# A nanobody against a ParB/Sulfiredoxin domain

The surface covered by this nanobody lay on a ParB/Sulfiredoxin domain-containing protein from Bacillota. It comprised one face of a helix, the extended loop that followed it, part of a nearby strand and the end of the chain.

Target sequence: MAKKWKTTEKVIKKFQEKYKDKAATTLGAVLKDVDPQKIIAINESYDYPSILNDYKMGILKESVEKNGWTNERPDGIYLIELPNGDLLVGGMGNHRAVLAKELGIPSIKASVGLVKFL

Starting nanobody sequence: EVQLVESGGGLVQPGGSLTLSCAASGFKISDASMAWYRQAPGKKRELVAGITRSGRTAEMDSVKGRFTISRDNAKNSVYLQMNSLRAEDTAVYYCAATWFRSMILEGAFDYWGQGTLVTVSS

Computed backbone of the complex, before any changes:
Amino acid sequence: MAKKWKTTEKVIKKFQEKYKDKAATTLGAVLKDVDPQKIIAINESYDYPSILNDYKMGILKESVEKNGWTNERPDGIYLIELPNGDLLVGGMGNHRAVLAKELGIPSIKASVGLVKFL
Amino acid sequence: EVQLVESGGGLVQPGGSLTLSCAASGFKISDASMAWYRQAPGKKRELVAGITRSGRTAEMDSVKGRFTISRDNAKNSVYLQMNSLRAEDTAVYYCAATWFRSMILEGAFDYWGQGTLVTVSS
């Protein structure tokens, strides 16, 4: 596989350890264009590759086949951006993040919360 | 069983003050970051303020200087002091907790309360 999917919750736990629990926030998320290849993690409630075959993914794949990638409801994809530019799905948008990366979509719109130290 | 119970909502006039409380049970808030969210009719839920395990805080720009989040680990409770209330502050307010002890994150939550309604109206 070109890339493994990490678990958002585990990545955040390691980030906290790396920075010795320095306080940080993503407050003030903005809508922007992102490269799906920079999205490296999905939430722990999902598993790769099984997420590719669930019912919700089936509906999404049919819509993309019929309509192409449309960026409808881009605020329904929430990404946490780490200082190194890595993006993590933060509770919403797991299926779209996975599919966009799988299909090689060059750019998608999403809500992005940049991690800032306090 | 983890529970978060909000209280203190109500009807207040513009310019008024209100204190929201959140009582946690089934875990110790001393292990967690805590936050308040709000959802107005027809709008998505938004992070209002958060507080890390160590007591560092962040507030959304529109409430800075008016709202203060605090925690009382001995009472296992979190508070939101709301001053200079405006009509746009009308919403259901939710207490939330996450296991990320040093981070106040939008969208990454383990536990939610049922909410308490705040109405700011003449």

All structures and effects described here were predicted by a computational model, and real binding may differ. Residues were numbered sequentially along each chain, without an antibody numbering scheme. Each variant carried one change in the binder and was compared with the parent sequence, meaning the best design up to that point.

## CDR3 and CDR2 along the target loop

The first variant changed isoleucine 104 to phenylalanine in CDR3, the binder's third complementarity-determining region. Ile104 rested against target Thr25, and its backbone formed hydrogen bonds with that residue and with the backbone of target Ala24 and Thr26. The predicted effect was strongly negative. No reliable binding pose emerged, perhaps because the ring was too bulky for a place where two backbones ran so close together.

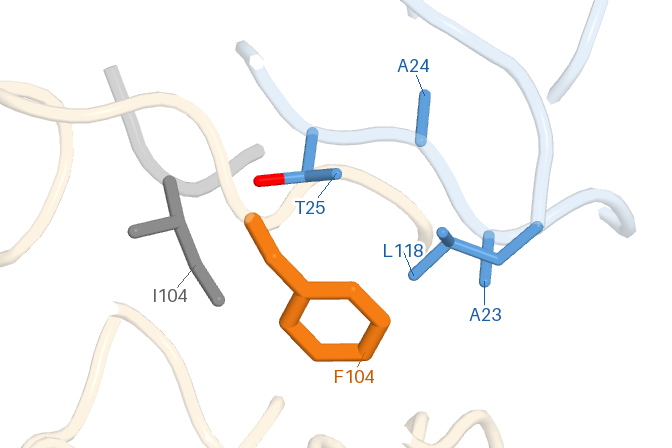
Isoleucine 104 to phenylalanine, with the old side chain in gray, the new one in orange and target Ala23, Ala24, Thr25 and Leu118 in blue. Dashes in these pictures mark polar contacts in a single prediction; the text counts only contacts that most of the models share.

Changing isoleucine 104 to leucine kept the size of the side chain beside target Thr25 but moved its branch point. This too had a strongly negative predicted effect, and the binder could not be placed with confidence. Bulk alone therefore could not explain both results. Isoleucine branches at its β-carbon, which favors an extended backbone and may have supported the pairing with the target loop.

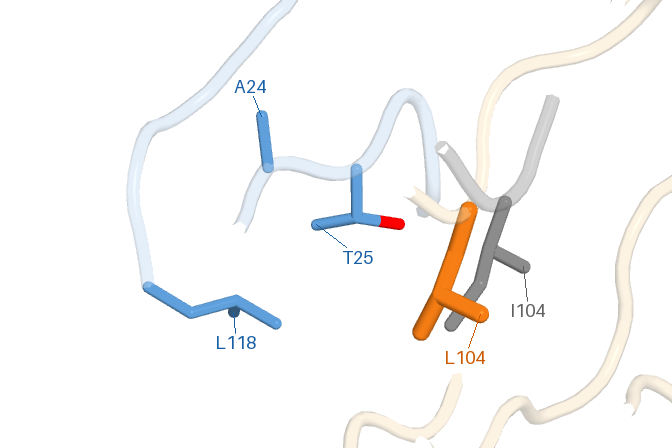
Isoleucine 104 to leucine, beside target Ala24, Thr25 and Leu118.

In CDR2, alanine 58 to lysine replaced a methyl group that lay against target Thr25 and Leu118. The effect was predicted to be strongly negative, with the arrangement of the complex left uncertain. A long, charged side chain probably fitted poorly into the space that alanine had occupied.

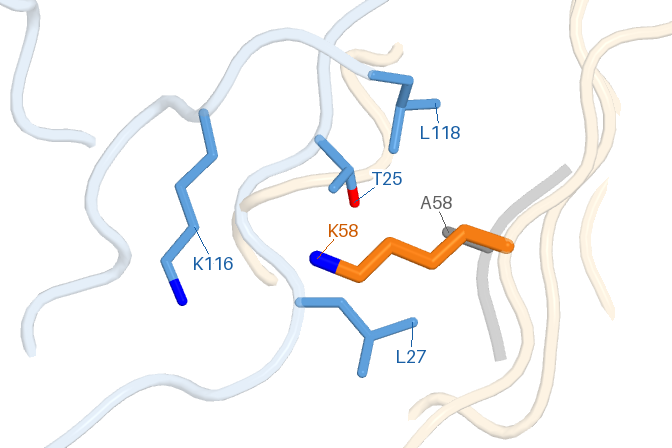
Alanine 58 to lysine, overlaid on the parent's pose, with target Thr25, Leu27, Lys116 and Leu118.

Glutamate 106 to threonine altered a CDR3 residue that leaned on target Tyr78 and made backbone hydrogen bonds to target Thr26 and Tyr78. A large negative effect was predicted. No dependable pose was available to show why, although threonine may have been too short to preserve the contact with the ring.

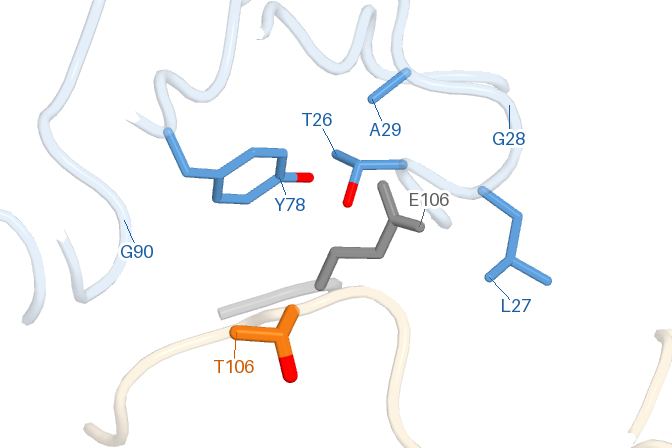
Glutamate 106 to threonine, near target Thr26, Leu27, Ala29 and Tyr78.

The next variant changed arginine 53 to leucine in CDR2, where the arginine only grazed target Asp21. Its predicted effect was strongly negative, and no convincing complex was obtained. So slight a contact did not explain the result, though attraction between opposite charges can matter without close packing.

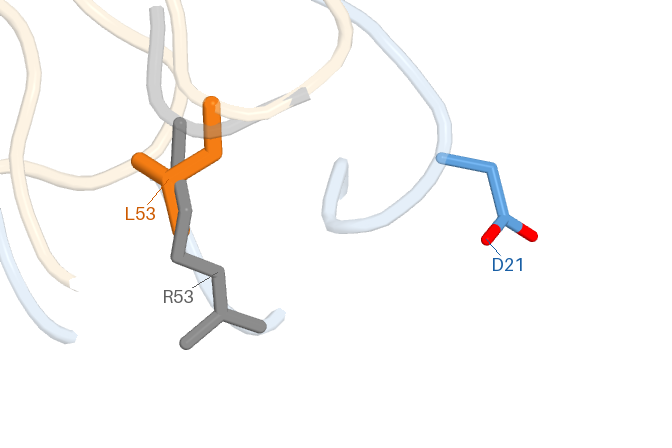
Arginine 53 to leucine, opposite target Asp21.

## Where the target helix meets the loop

Serine 102 to glycine removed a small polar side chain from CDR3. Ser102 had hydrogen-bonded to target Gln16 through both side chain and backbone, touched target Asp21 and paired with the backbone of target Ala24. The predicted effect was negative. Glycine kept only the Ala24 bond, and binder Arg101 lost its backbone bond to Gln16 and its packing against Asp21. The serine hydroxyl probably helped to hold this stretch of CDR3 in position.

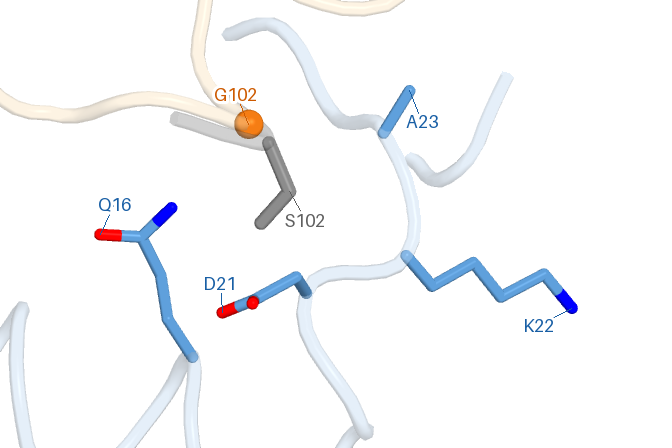
Serine 102 to glycine, with target Gln16, Asp21, Lys22 and Ala23.

Arginine 56 to threonine shortened a CDR2 residue that contacted target Ala23 and Leu118 and hydrogen-bonded to the latter's backbone. The predicted effect was neutral, and the parent sequence was retained. Threonine preserved both packing contacts without the hydrogen bond, suggesting that neither that bond nor the charge contributed much.

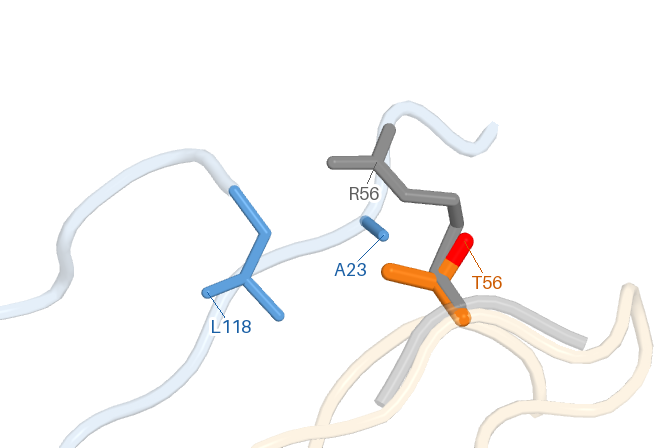
Arginine 56 to threonine, beside target Ala23 and Leu118.

Serine 102 to threonine added a methyl group to the residue that linked target Gln16, Asp21 and Ala24. In the prediction, the effect was negative. Threonine kept most of the contacts but lost the backbone bond to Gln16, and binder Arg101 lost the same contacts as in the glycine variant. New packing by binder Met103, Leu105 and Glu106 along the target loop did not compensate. The extra branch may have nudged the backbone out of position.

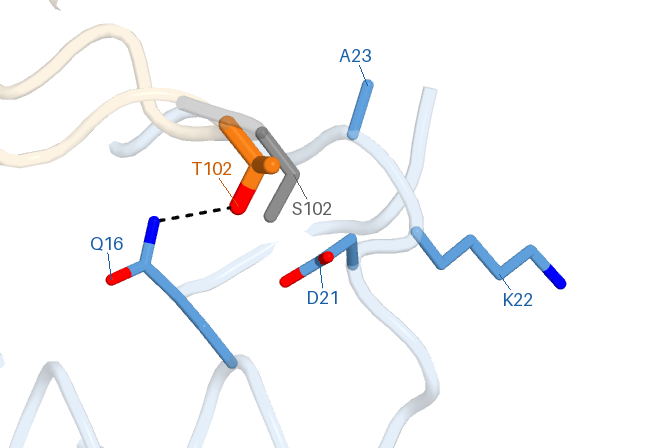
Serine 102 to threonine, with target Gln16, Asp21, Lys22 and Ala23.

## The two flanks of CDR3

Tryptophan 99 to arginine changed a residue that had no consistent contact with the target. The predicted effect was positive, and this variant became the parent sequence. Arg99 formed a salt bridge with target Glu44, while binder Phe100 gained contact with target Gln16, and binder Glu106 with target Thr26 and Leu27. The likely benefit came from a flexible, positively charged side chain reaching an acidic group that tryptophan had left unused.

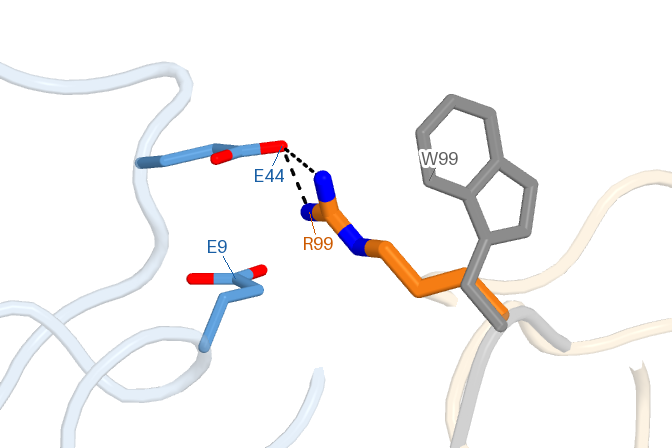
Tryptophan 99 to arginine, with target Glu9 and Glu44.

On this new background, leucine 105 to arginine replaced a side chain in marginal contact with target Ile12, Thr26 and Ile80. Here the predicted effect was strongly negative, and the binder had no well-defined position. The two target isoleucines made these surroundings largely nonpolar, so burying a charge there was probably costly.

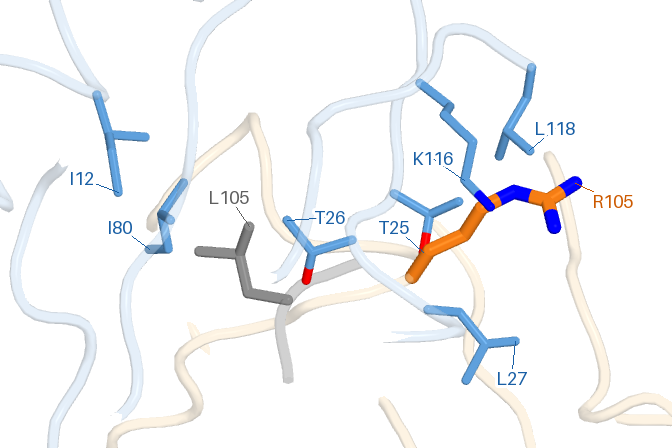
Leucine 105 to arginine, overlaid on the parent's pose, with target Ile12, Thr25, Thr26 and Ile80.

Alanine 108 to leucine enlarged a residue that only brushed target Gly90 and Gly91. A positive effect was predicted, and the change was carried forward alongside Arg99. Leu108 settled against target Thr8, Ile80 and Gly90. Other contacts shifted, with binder Phe100 trading target Gln16 for Lys13, for example. Leucine appeared to fill nonpolar space between helix and strand that alanine could not reach.

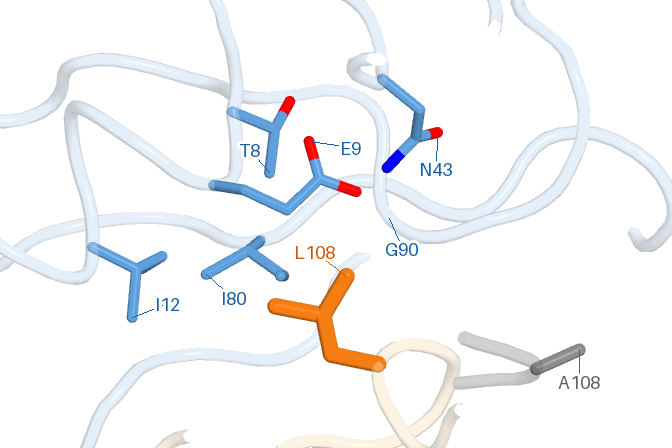
Alanine 108 to leucine, with the parent overlaid on the variant's pose, near target Thr8, Ile12, Ile80 and Gly90.

Phenylalanine 100 to histidine exchanged the ring lying on Glu9, Ile12 and Lys13 of the target helix for a smaller, more polar one. The prediction showed essentially no effect, so Phe100 stayed. Histidine still covered Glu9 and Ile12, though not Lys13, which suggested that either ring could supply enough packing.

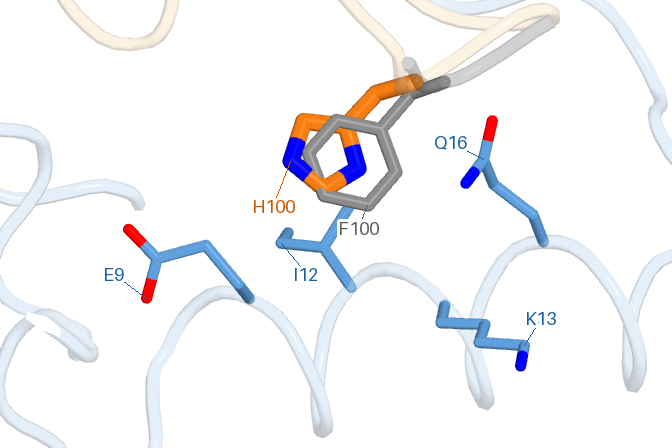
Phenylalanine 100 to histidine, with target Glu9, Ile12, Lys13 and Gln16.

Glycine 107 to tyrosine introduced a large side chain where the binder had scarcely met target Gly90 and Gly91. The predicted effect was neutral, and the change was not kept. Tyrosine reached target Tyr78 and Met92, while contacts elsewhere were both gained and lost, among them a lost contact between binder Leu105 and target Thr26. There seemed to be room for a ring, but no net advantage in having one.

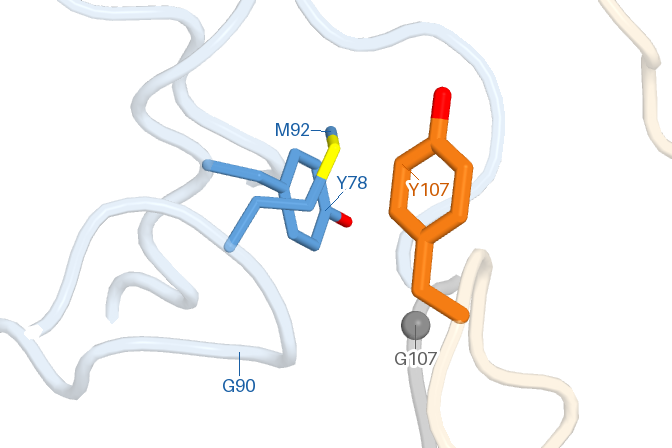
Glycine 107 to tyrosine, near target Tyr78, Gly90 and Met92.

Leucine 105 to isoleucine reshaped a side chain that, in the current parent sequence, sat against target Ile12, Thr25, Thr26 and Ile80. The predicted effect was positive, and Ile105 joined Arg99 and Leu108 in the parent sequence. It retained all those partners except Thr25, while binder Thr52 gained contact with target Ala23 and binder Arg101 lost its packing against target Gln16. These contacts did not clearly explain the gain. A β-branched residue may have steadied the extended backbone while remaining nonpolar, as arginine had not.

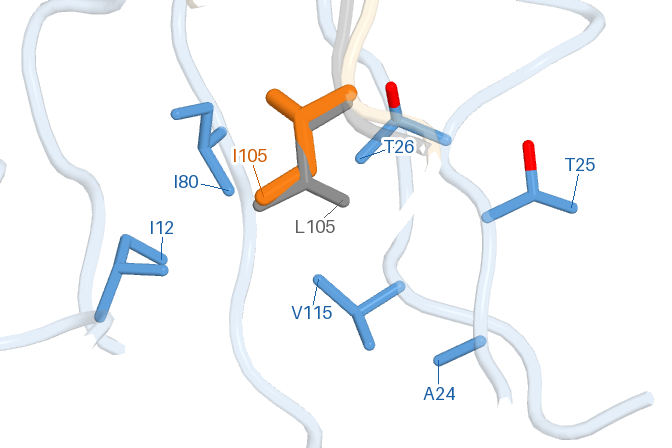
Leucine 105 to isoleucine, among target Ile12, Thr25, Thr26 and Ile80.

## The helix face around target Gln16

Methionine 103 to leucine altered the CDR3 residue lodged against target Phe15, Gln16 and Val115. No appreciable effect was predicted, and methionine was retained. Leucine touched target Gln16 and Ala24 instead, with small rearrangements elsewhere, so the site seemed to accept more than one hydrophobic shape.

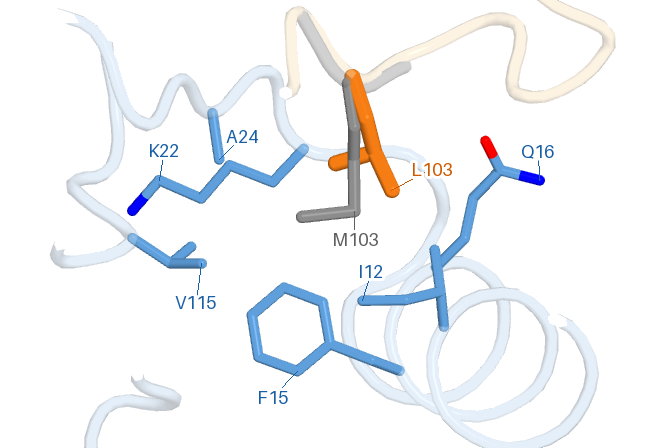
Methionine 103 to leucine, with target Phe15, Gln16, Ala24 and Val115.

Phenylalanine 100 to serine removed a ring that by now spanned target Glu9, Ile12, Lys13 and Gln16. This change had a negative predicted effect. Serine made a hydrogen bond to Gln16 but gave up the packing along the helix. Together with the tolerance of histidine, this implied that a broad, flat side chain was worth more here than an added polar bond.

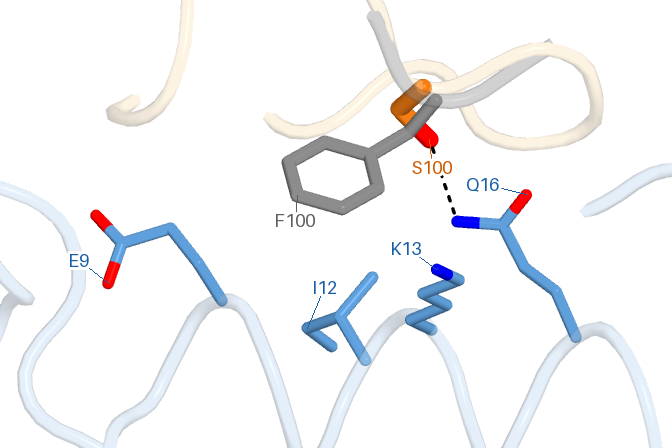
Phenylalanine 100 to serine, with target Glu9, Ile12, Lys13 and Gln16.

Serine 102 to threonine was tested again in the updated parent sequence, where serine still engaged target Gln16, Asp21 and Ala24. Once more the predicted effect was negative. This time threonine kept all of serine's contacts, and binder Lys44 gained packing against target Asp75. In CDR2, however, Thr52 lost target Ala23, and Arg53 lost a salt bridge that it had by then formed with Asp21. On both backgrounds, the added methyl group seemed to disturb neighboring interactions.

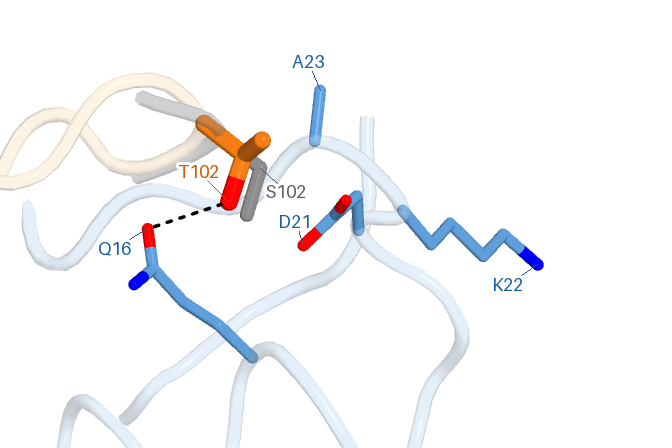
Serine 102 to threonine, beside target Gln16, Asp21, Lys22 and Ala23.

## The strand bearing target Tyr78 and Ile80

Glutamate 106 to isoleucine put a hydrophobic side chain at the position that lay against target Tyr78 and bonded through its backbone to target Thr26. The predicted effect was strongly negative, with no trustworthy pose. Isoleucine and threonine are both uncharged, β-branched and shorter than glutamate, so the two variants could not distinguish a need for charge from a need for shape.

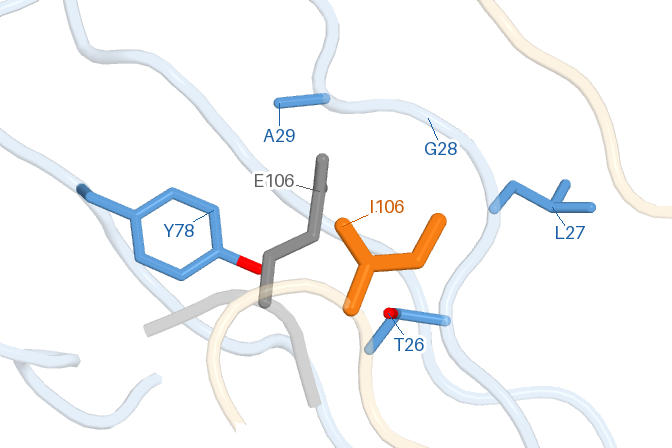
Glutamate 106 to isoleucine, near target Thr26, Leu27, Ala29 and Tyr78.

Leucine 108 to glycine removed the side chain that met target Thr8, Ile80 and Gly90. A negative effect was predicted, and leucine stayed. Glycine kept only a faint contact with Gly90, and a new hydrogen bond from binder Glu106 to the backbone of target Ala29 did not make up the difference. As in the comparison with alanine, nonpolar bulk appeared to be useful here.

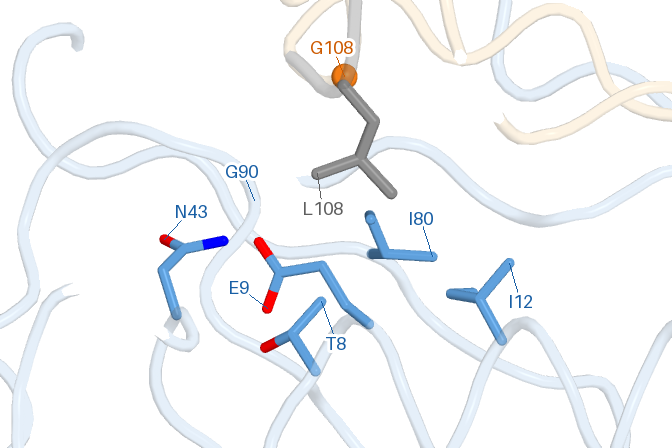
Leucine 108 to glycine, with target Thr8, Ile12, Ile80 and Gly90.

## The interface as a whole

The best design combined tryptophan 99 to arginine, alanine 108 to leucine and leucine 105 to isoleucine. Relative to the starting nanobody, their joint predicted effect was strongly positive, and the interface was modelled with confidence.

Final nanobody sequence: EVQLVESGGGLVQPGGSLTLSCAASGFKISDASMAWYRQAPGKKRELVAGITRSGRTAEMDSVKGRFTISRDNAKNSVYLQMNSLRAEDTAVYYCAATRFRSMIIEGLFDYWGQGTLVTVSS

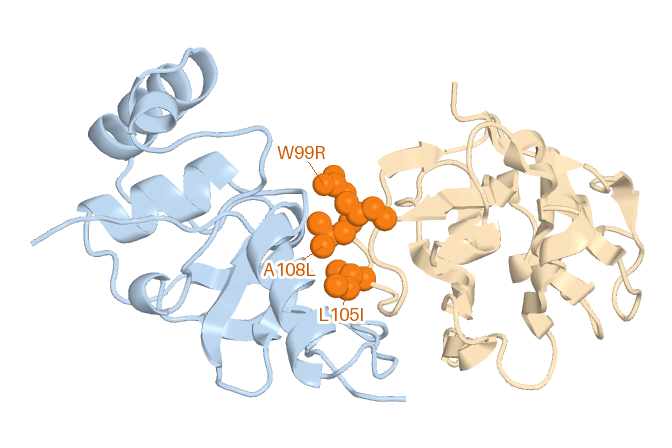
The final complex, with the target in pale blue, the binder in pale orange and the side chains that differ from the start as orange spheres.

CDR3 carried most of this interface, pairing its backbone with target Ala24 and Thr26 and spreading side chains over the helix and strand. CDR2 supported it along the target loop and chain end. In the framework, Leu47 touched target Leu27 and Lys44 formed a salt bridge with target Asp75, although neither binder position was varied.

At the center of CDR3, the predictions favored a small hydroxyl side chain in Ser102, β-branched hydrophobic residues in Ile104 and Ile105, and glutamate at 106. Around these they favored a positive charge at 99 facing target Glu44, a ring at 100 against the helix and a sizable nonpolar side chain at 108 reaching target Ile80. In CDR2 they preferred a small residue at 58 and arginine at 53, near target Asp21. Binder positions 56, 103 and 107 tolerated the alternatives tried. The changes to avoid, according to the predictions, were adding a long, charged side chain at 58 or 105, stripping bulk from 100 or 108, replacing the charged residues at 53 or 106, and making even conservative substitutions at 102 or 104.